Side-chain replacements in a minibinder against a calcineurin-like phosphoesterase

The target was a calcineurin-like phosphoesterase domain-containing protein, possibly just one domain of it. The site consisted mostly of loops rich in histidine, aromatic and basic residues, bordered by helices carrying more lysines and arginines.

Target sequence: MHFYITGDTHKKFDRVESFCQEHHTTTDDVMIILGDSGINYWLSSKDEKLKERVARIQITCFCIHGNHEGRPWESPADYKLVPWHGGLVYKEEKYPNILFAKDGEIYDFNGKSVMPIGGAGTINKDYRISHGLQWFASEQPDDTIKEFVEQQLEKFGWKMDIILSHTVPIKAEPTWAFKPRKEPITVDKGTEEWLQTIYDRLAFTEWYAGHYHVETESMGIRIMFESFDEI

Starting minibinder, 82 residues: MKYVEKLTKHLGLDGIYTFEYRTSEGLSLLVDIDEENGELTKEIEPFNEHDPLPDEEEYKEAEKVAKEIMKEIREVLKRLKQ

All structures and binding outcomes here were computer predictions, not measurements. A script made each mutant from the current lead, initially the starting design.

The first mutant changed binder Asp32 to Glu and Thr41 to Ser. Asp32, on strand 2, formed a salt bridge with target Lys11, while Thr41, on strand 3, grazed target Lys46. The predicted effect on binding was about nil, and the lead stayed. Glu32 kept the bridge and Ser41 made no lasting contact, so the important chemistry probably survived.

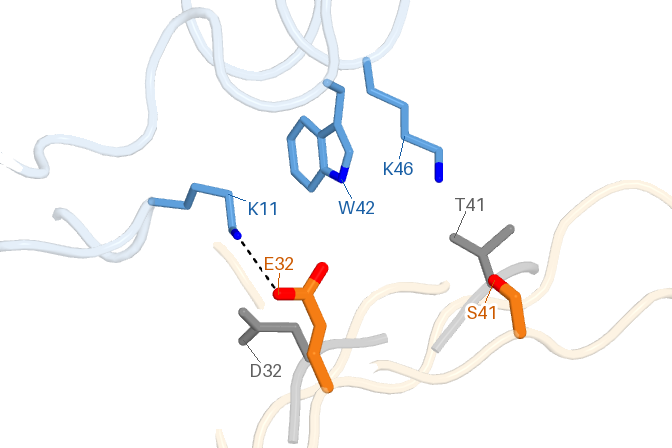
Binder Asp32 to Glu and Thr41 to Ser, with old side chains gray, new ones orange, and target Lys11, Trp42 and Lys46 blue. These views use one predicted model apiece and draw its polar contacts as dashes; the description keeps to bonds found in a majority of the models.

Next came Leu27 to Glu on strand 2 and Pro54 to Tyr in the long loop after strand 3. Leu27 brushed target Lys179, and Pro54 rested against target Tyr127. With both in place, the binder was expected to bind far worse, and they were dropped. No reliable pose emerged. Losing proline's rigidity may have unsettled the loop, but either replacement could have been responsible.

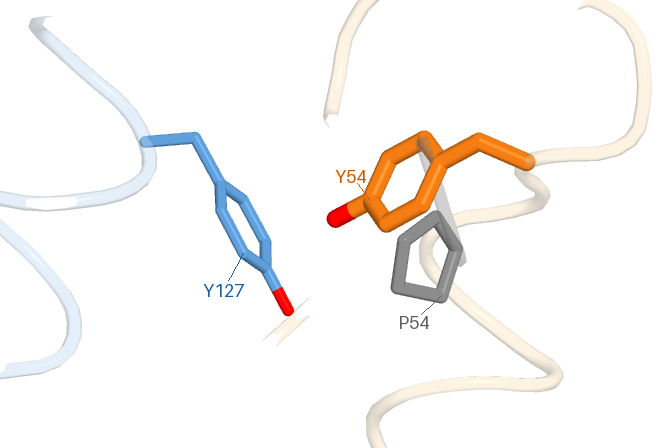
Binder Pro54 to Tyr beside target Tyr127, with the mutant laid onto the earlier design's pose.

Ile44 to Lys was paired with Phe47 to Asp. Ile44, on strand 3, made a backbone hydrogen bond to target Tyr127. Phe47, in the loop, made one to target His213 and lay against that residue and Phe225. Predicted binding strength fell far below the current lead's. The mutant could not be placed with confidence, though trading two hydrophobic side chains for charges plausibly cost packing.

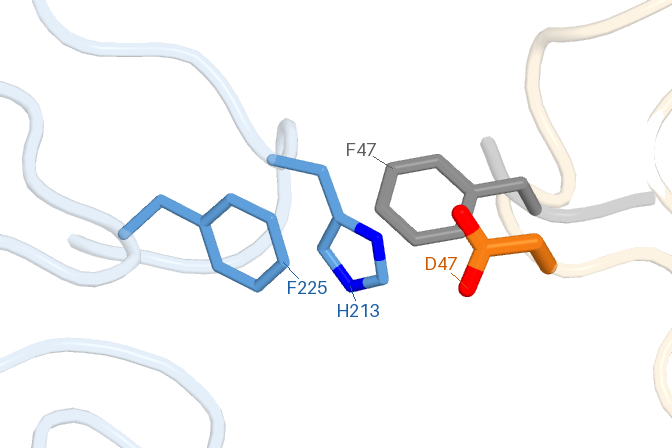
Binder Phe47 to Asp, with target His213 and Phe225.

Phe47 to Tyr, alone, added a hydroxyl to the ring lying against target His213 and Phe225. The prediction was an impairment, so Phe stayed. Tyr47 retained the backbone hydrogen bond but lost both packing contacts, and binder Glu49 lost hold of target His211. In this pose, the hydroxyl seemed hard to accommodate.

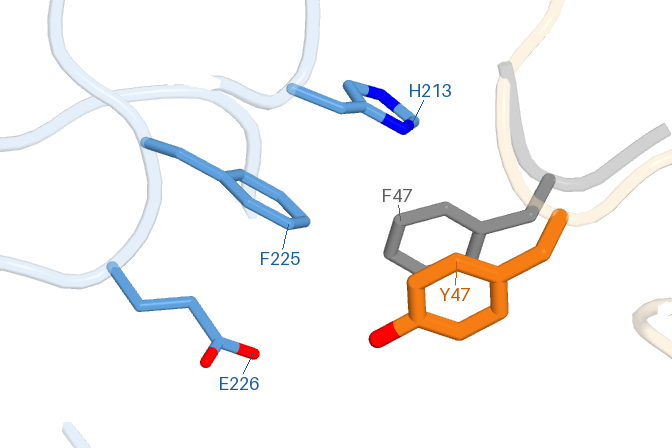
Binder Phe47 to Tyr, with target His213, Phe225 and Glu226.

Asp34 to Ser shortened a strand 2 residue that leaned on target Trp42 and Lys46. The computed effect was neutral, and it was not adopted. Ser34 kept both contacts and hydrogen-bonded to Lys46, while binder Glu49 and His50 each lost a hydrogen bond. Gains and losses may have cancelled.

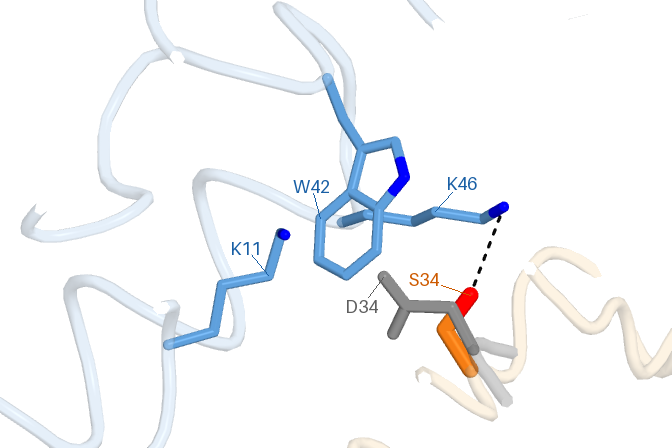
Binder Asp34 to Ser, with target Lys11, Trp42 and Lys46.

Asp32 to Glu then appeared by itself, lengthening the partner of target Lys11. This binder was expected to bind about as well as the current lead, which remained. The salt bridge persisted, suggesting that either length of acid could reach the lysine.

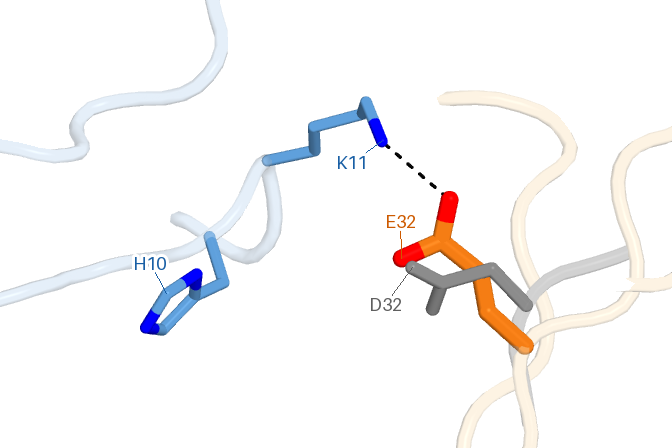
Binder Asp32 to Glu, with target His10 and Lys11.

On strand 3, Glu43 to Gln came with Glu45 to Lys. Glu43 hydrogen-bonded to target Tyr41, Glu45 formed a salt bridge with target Arg128, and both touched target Leu133. Modelled binding was far weaker than the current lead's. Gln43 kept its hydrogen bond, but Lys45 lost the bridge and hardly reached the target. Removing two acids and adding a base probably suited this basic surface poorly, though neither replacement was tested alone.

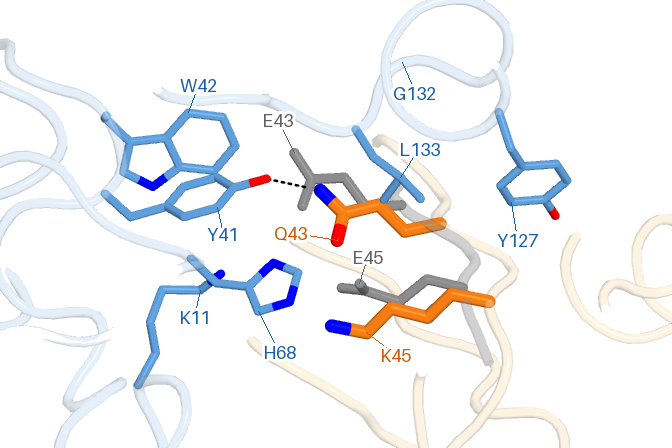
Binder Glu43 to Gln and Glu45 to Lys, with target Lys11, Tyr41, Trp42, His68, Tyr127, Gly132 and Leu133.

Another mutant combined Asp51 to Met in the loop with Tyr59 to Arg on helix 2. Asp51 hydrogen-bonded to the backbone of target Lys179 and, through its own backbone, to target Arg181. Tyr59 touched target His131. The prediction was a large impairment, and the pair was discarded. Met51 still touched Lys179 but lost both bonds, while Arg59 kept the His131 contact and bonded to target Tyr127. A loosened loop anchor was one plausible cause, and the added positive charge another.

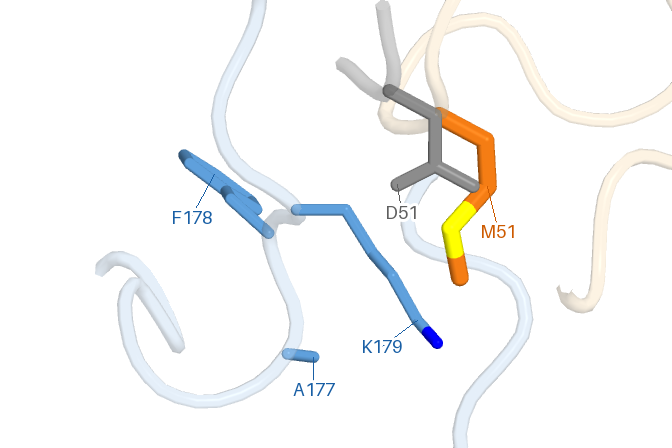
Binder Asp51 to Met, with target Ala177, Phe178 and Lys179.

Asp34 to Glu was tried with Leu53 to Asn. Asp34 sat against target Trp42 and Lys46, and Leu53, in the loop, against target Asn124 and Tyr127. The predicted effect was favorable, and this became the current lead. The pose shifted: Glu34 kept Lys46 and formed a salt bridge with target Lys49, Asn53 kept only Tyr127, and binder Asp14 gained a bridge to target Arg56. Binder Ile44 and Phe47 lost their backbone hydrogen bonds to the target. Better charge pairing may have outweighed those losses, but the credit belonged to the two replacements together.

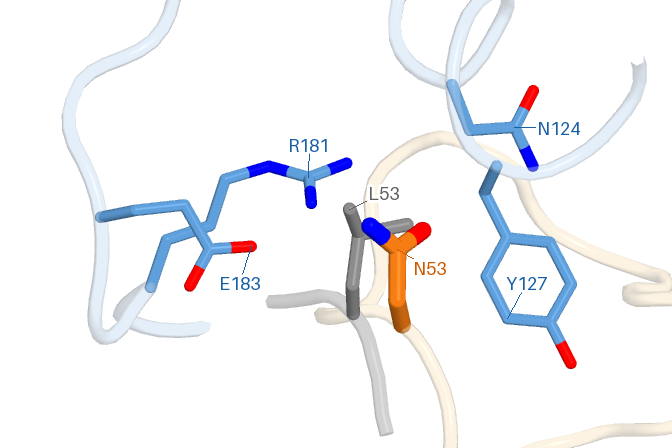
Binder Leu53 to Asn, with target Asn124, Tyr127, Arg181 and Glu183.

Phe47 to Tyr returned on this new lead, where the ring touched target His10, His213 and Phe225. The binder was expected to bind better, and Tyr47 was carried forward. It kept all that packing, while binder Lys6 and Tyr17 gained polar contacts with target Asp14. The shifted pose probably made room for a hydroxyl that had fitted poorly before, a good reason to retest replacements after a binder moves.

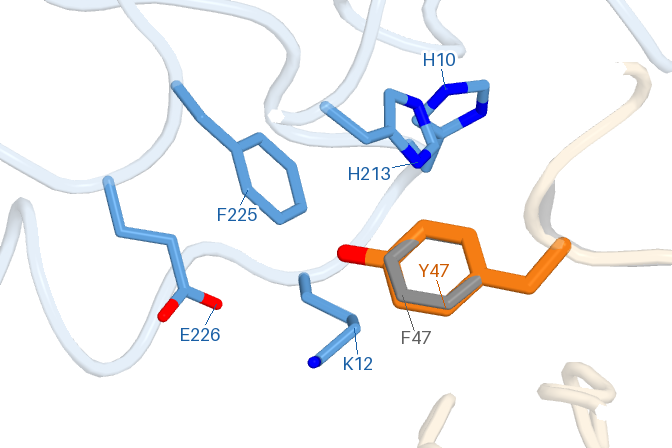
Binder Phe47 to Tyr, with target His10, Lys12, His213, Phe225 and Glu226.

Glu20 to Lys reversed a strand 1 charge that formed a salt bridge with target Lys12. Computed binding strength was lower than for the current lead, which was retained. Lys20 still touched Lys12, but the bridge was gone, as were the new contacts with target Asp14. Turning attraction into repulsion was the likely cost.

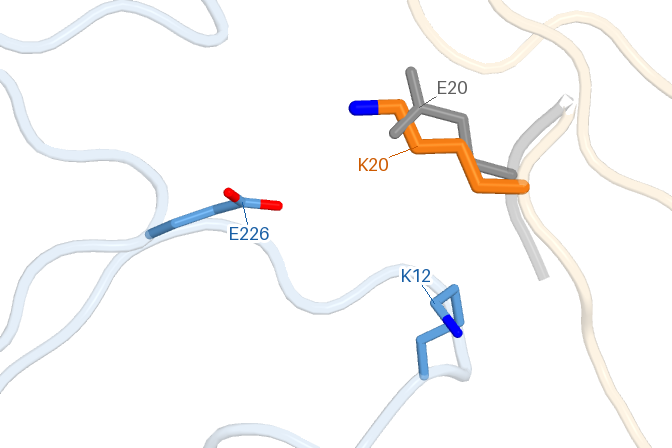
Binder Glu20 to Lys, with target Lys12 and Glu226.

Leu11 to Trp came with His50 to Phe. Leu11, on helix 1, had no consistent target contact, whereas His50, in the loop, nestled among target Ile123, Phe178, His211 and Tyr212. A severe impairment was predicted, and neither was kept. Phe50 held the same neighbors, while Trp11 reached a patch including target Phe13, Leu50, Arg53 and Ile57. The pose moved, breaking the salt bridges from binder Lys6 to target Asp14 and from binder Asp14 to target Arg53, which may have cost more than the packing gained.

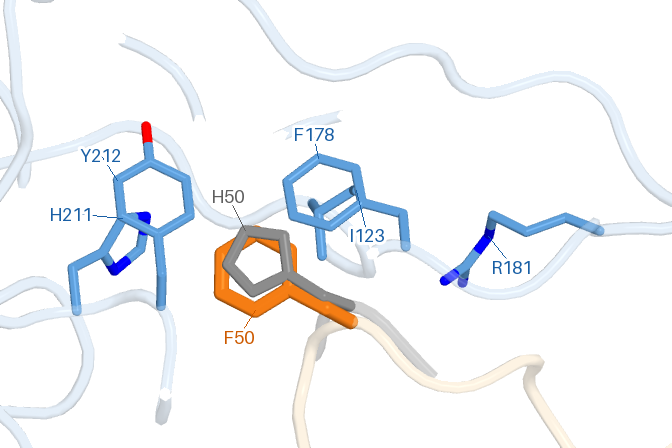
Binder His50 to Phe, with target Ile123, Phe178, Arg181, His211 and Tyr212.

Leu11 to Trp was then made alone, enlarging that same noncontacting leucine. Its modelled effect was strongly unfavorable, and the lead stood. Trp11 again covered the patch and hydrogen-bonded to target Glu17, with a shifted pose and the same bridges lost. Tryptophan thus sufficed for the damage, probably through its bulk, and the effect of Phe50 remained unknown.

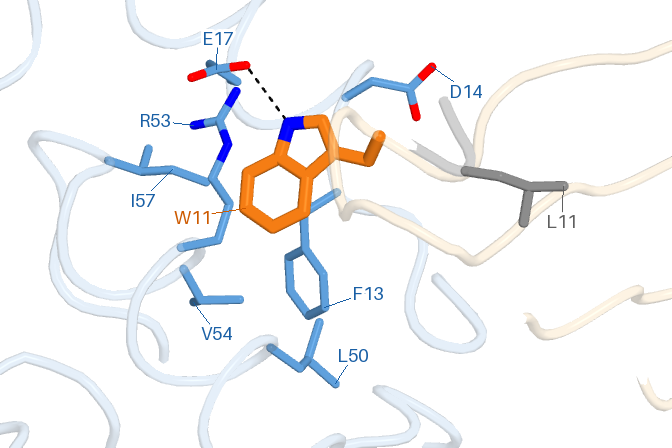
Binder Leu11 to Trp, with the old binder laid onto the new pose beside target Phe13, Asp14, Glu17, Leu50, Arg53, Val54 and Ile57.

Leu11 to Trp was also combined with Gly15 to Phe, at a loop glycine that skimmed target Lys49. This binder was expected to bind far worse and was set aside. Trp11 touched only target Arg53, and Phe15 scarcely met Lys49. Binder Lys6 lost its bridge again, and binder Ile16 came off target Trp42 and Lys46, consistent with added bulk disturbing nearby contacts.

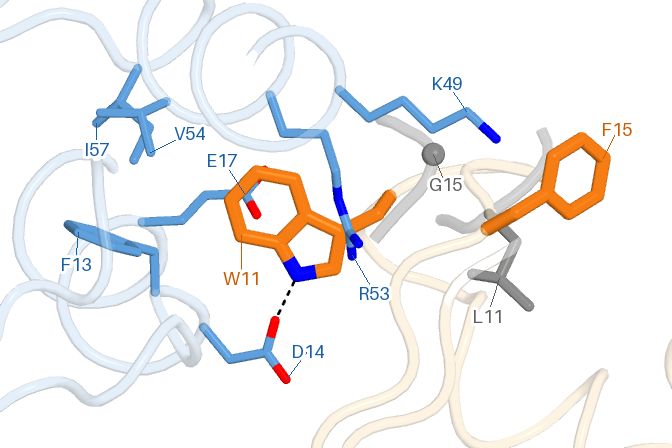
Binder Leu11 to Trp and Gly15 to Phe, with the old binder laid onto the new pose beside target Phe13, Asp14, Glu17, Lys49, Arg53, Val54 and Ile57.

Asn53 to Phe was paired with Val76 to Thr. Asn53 by now touched target Tyr127 and hydrogen-bonded to target Arg181, while Val76, on helix 2, made no regular target contact. Predicted binding strength was level with the current lead's, so neither was adopted. Phe53 lay against target Asn124, Tyr127 and Ile185, and Thr76 stayed out of contact. The extra packing may have offset the loss of the Arg181 bond and of binder Glu49's bond to target His68.

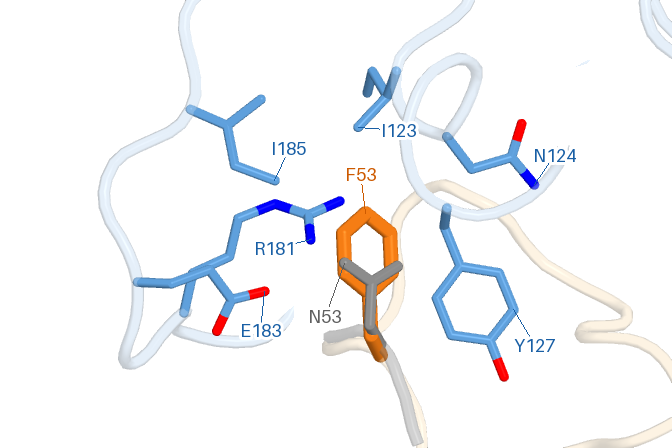
Binder Asn53 to Phe, with target Ile123, Asn124, Tyr127, Arg181, Glu183 and Ile185.

The best design overall carried Asp34 to Glu, Leu53 to Asn and Phe47 to Tyr. It was predicted to bind far better than the start, with a confidently modelled interface.

Final sequence: MKYVEKLTKHLGLDGIYTFEYRTSEGLSLLVDIEEENGELTKEIEPYNEHDPNPDEEEYKEAEKVAKEIMKEIREVLKRLKQ

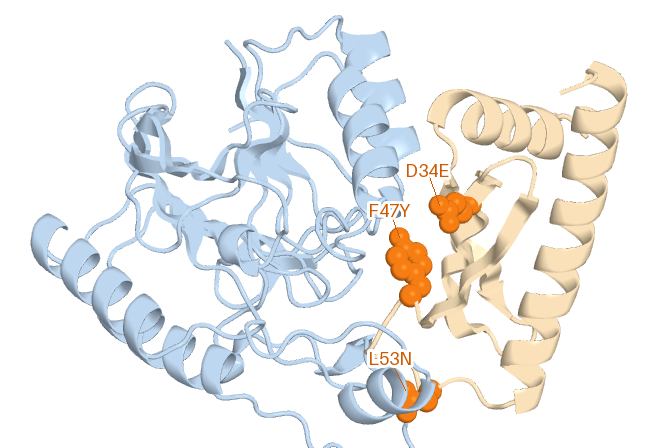
The whole final complex, with the target pale blue, the binder pale orange, and side chains that differ from the start as orange spheres.

Taken together, the predictions favored binder acids facing the target's bases: Asp14 toward Arg53 and Arg56, Glu20 toward Lys12, Asp or Glu at 32 toward Lys11, Glu34 toward Lys49, and Glu43 and Glu45 toward Lys46 and Arg128, respectively. In the binder's loop, they favored an aromatic ring at 47 against target His213 and Phe225, with Tyr preferred only after the pose shifted. Binder Glu49, His50, Asp51 and Pro54 supplied further hydrogen bonds or packing, though none was tested alone, and position 53 tolerated both polar and hydrophobic side chains. The predictions disfavored lysine in place of interface acids, paired replacements that removed the ring at 47, Asp51 or Pro54, and tryptophan at binder position 11, however extensive its new contacts looked.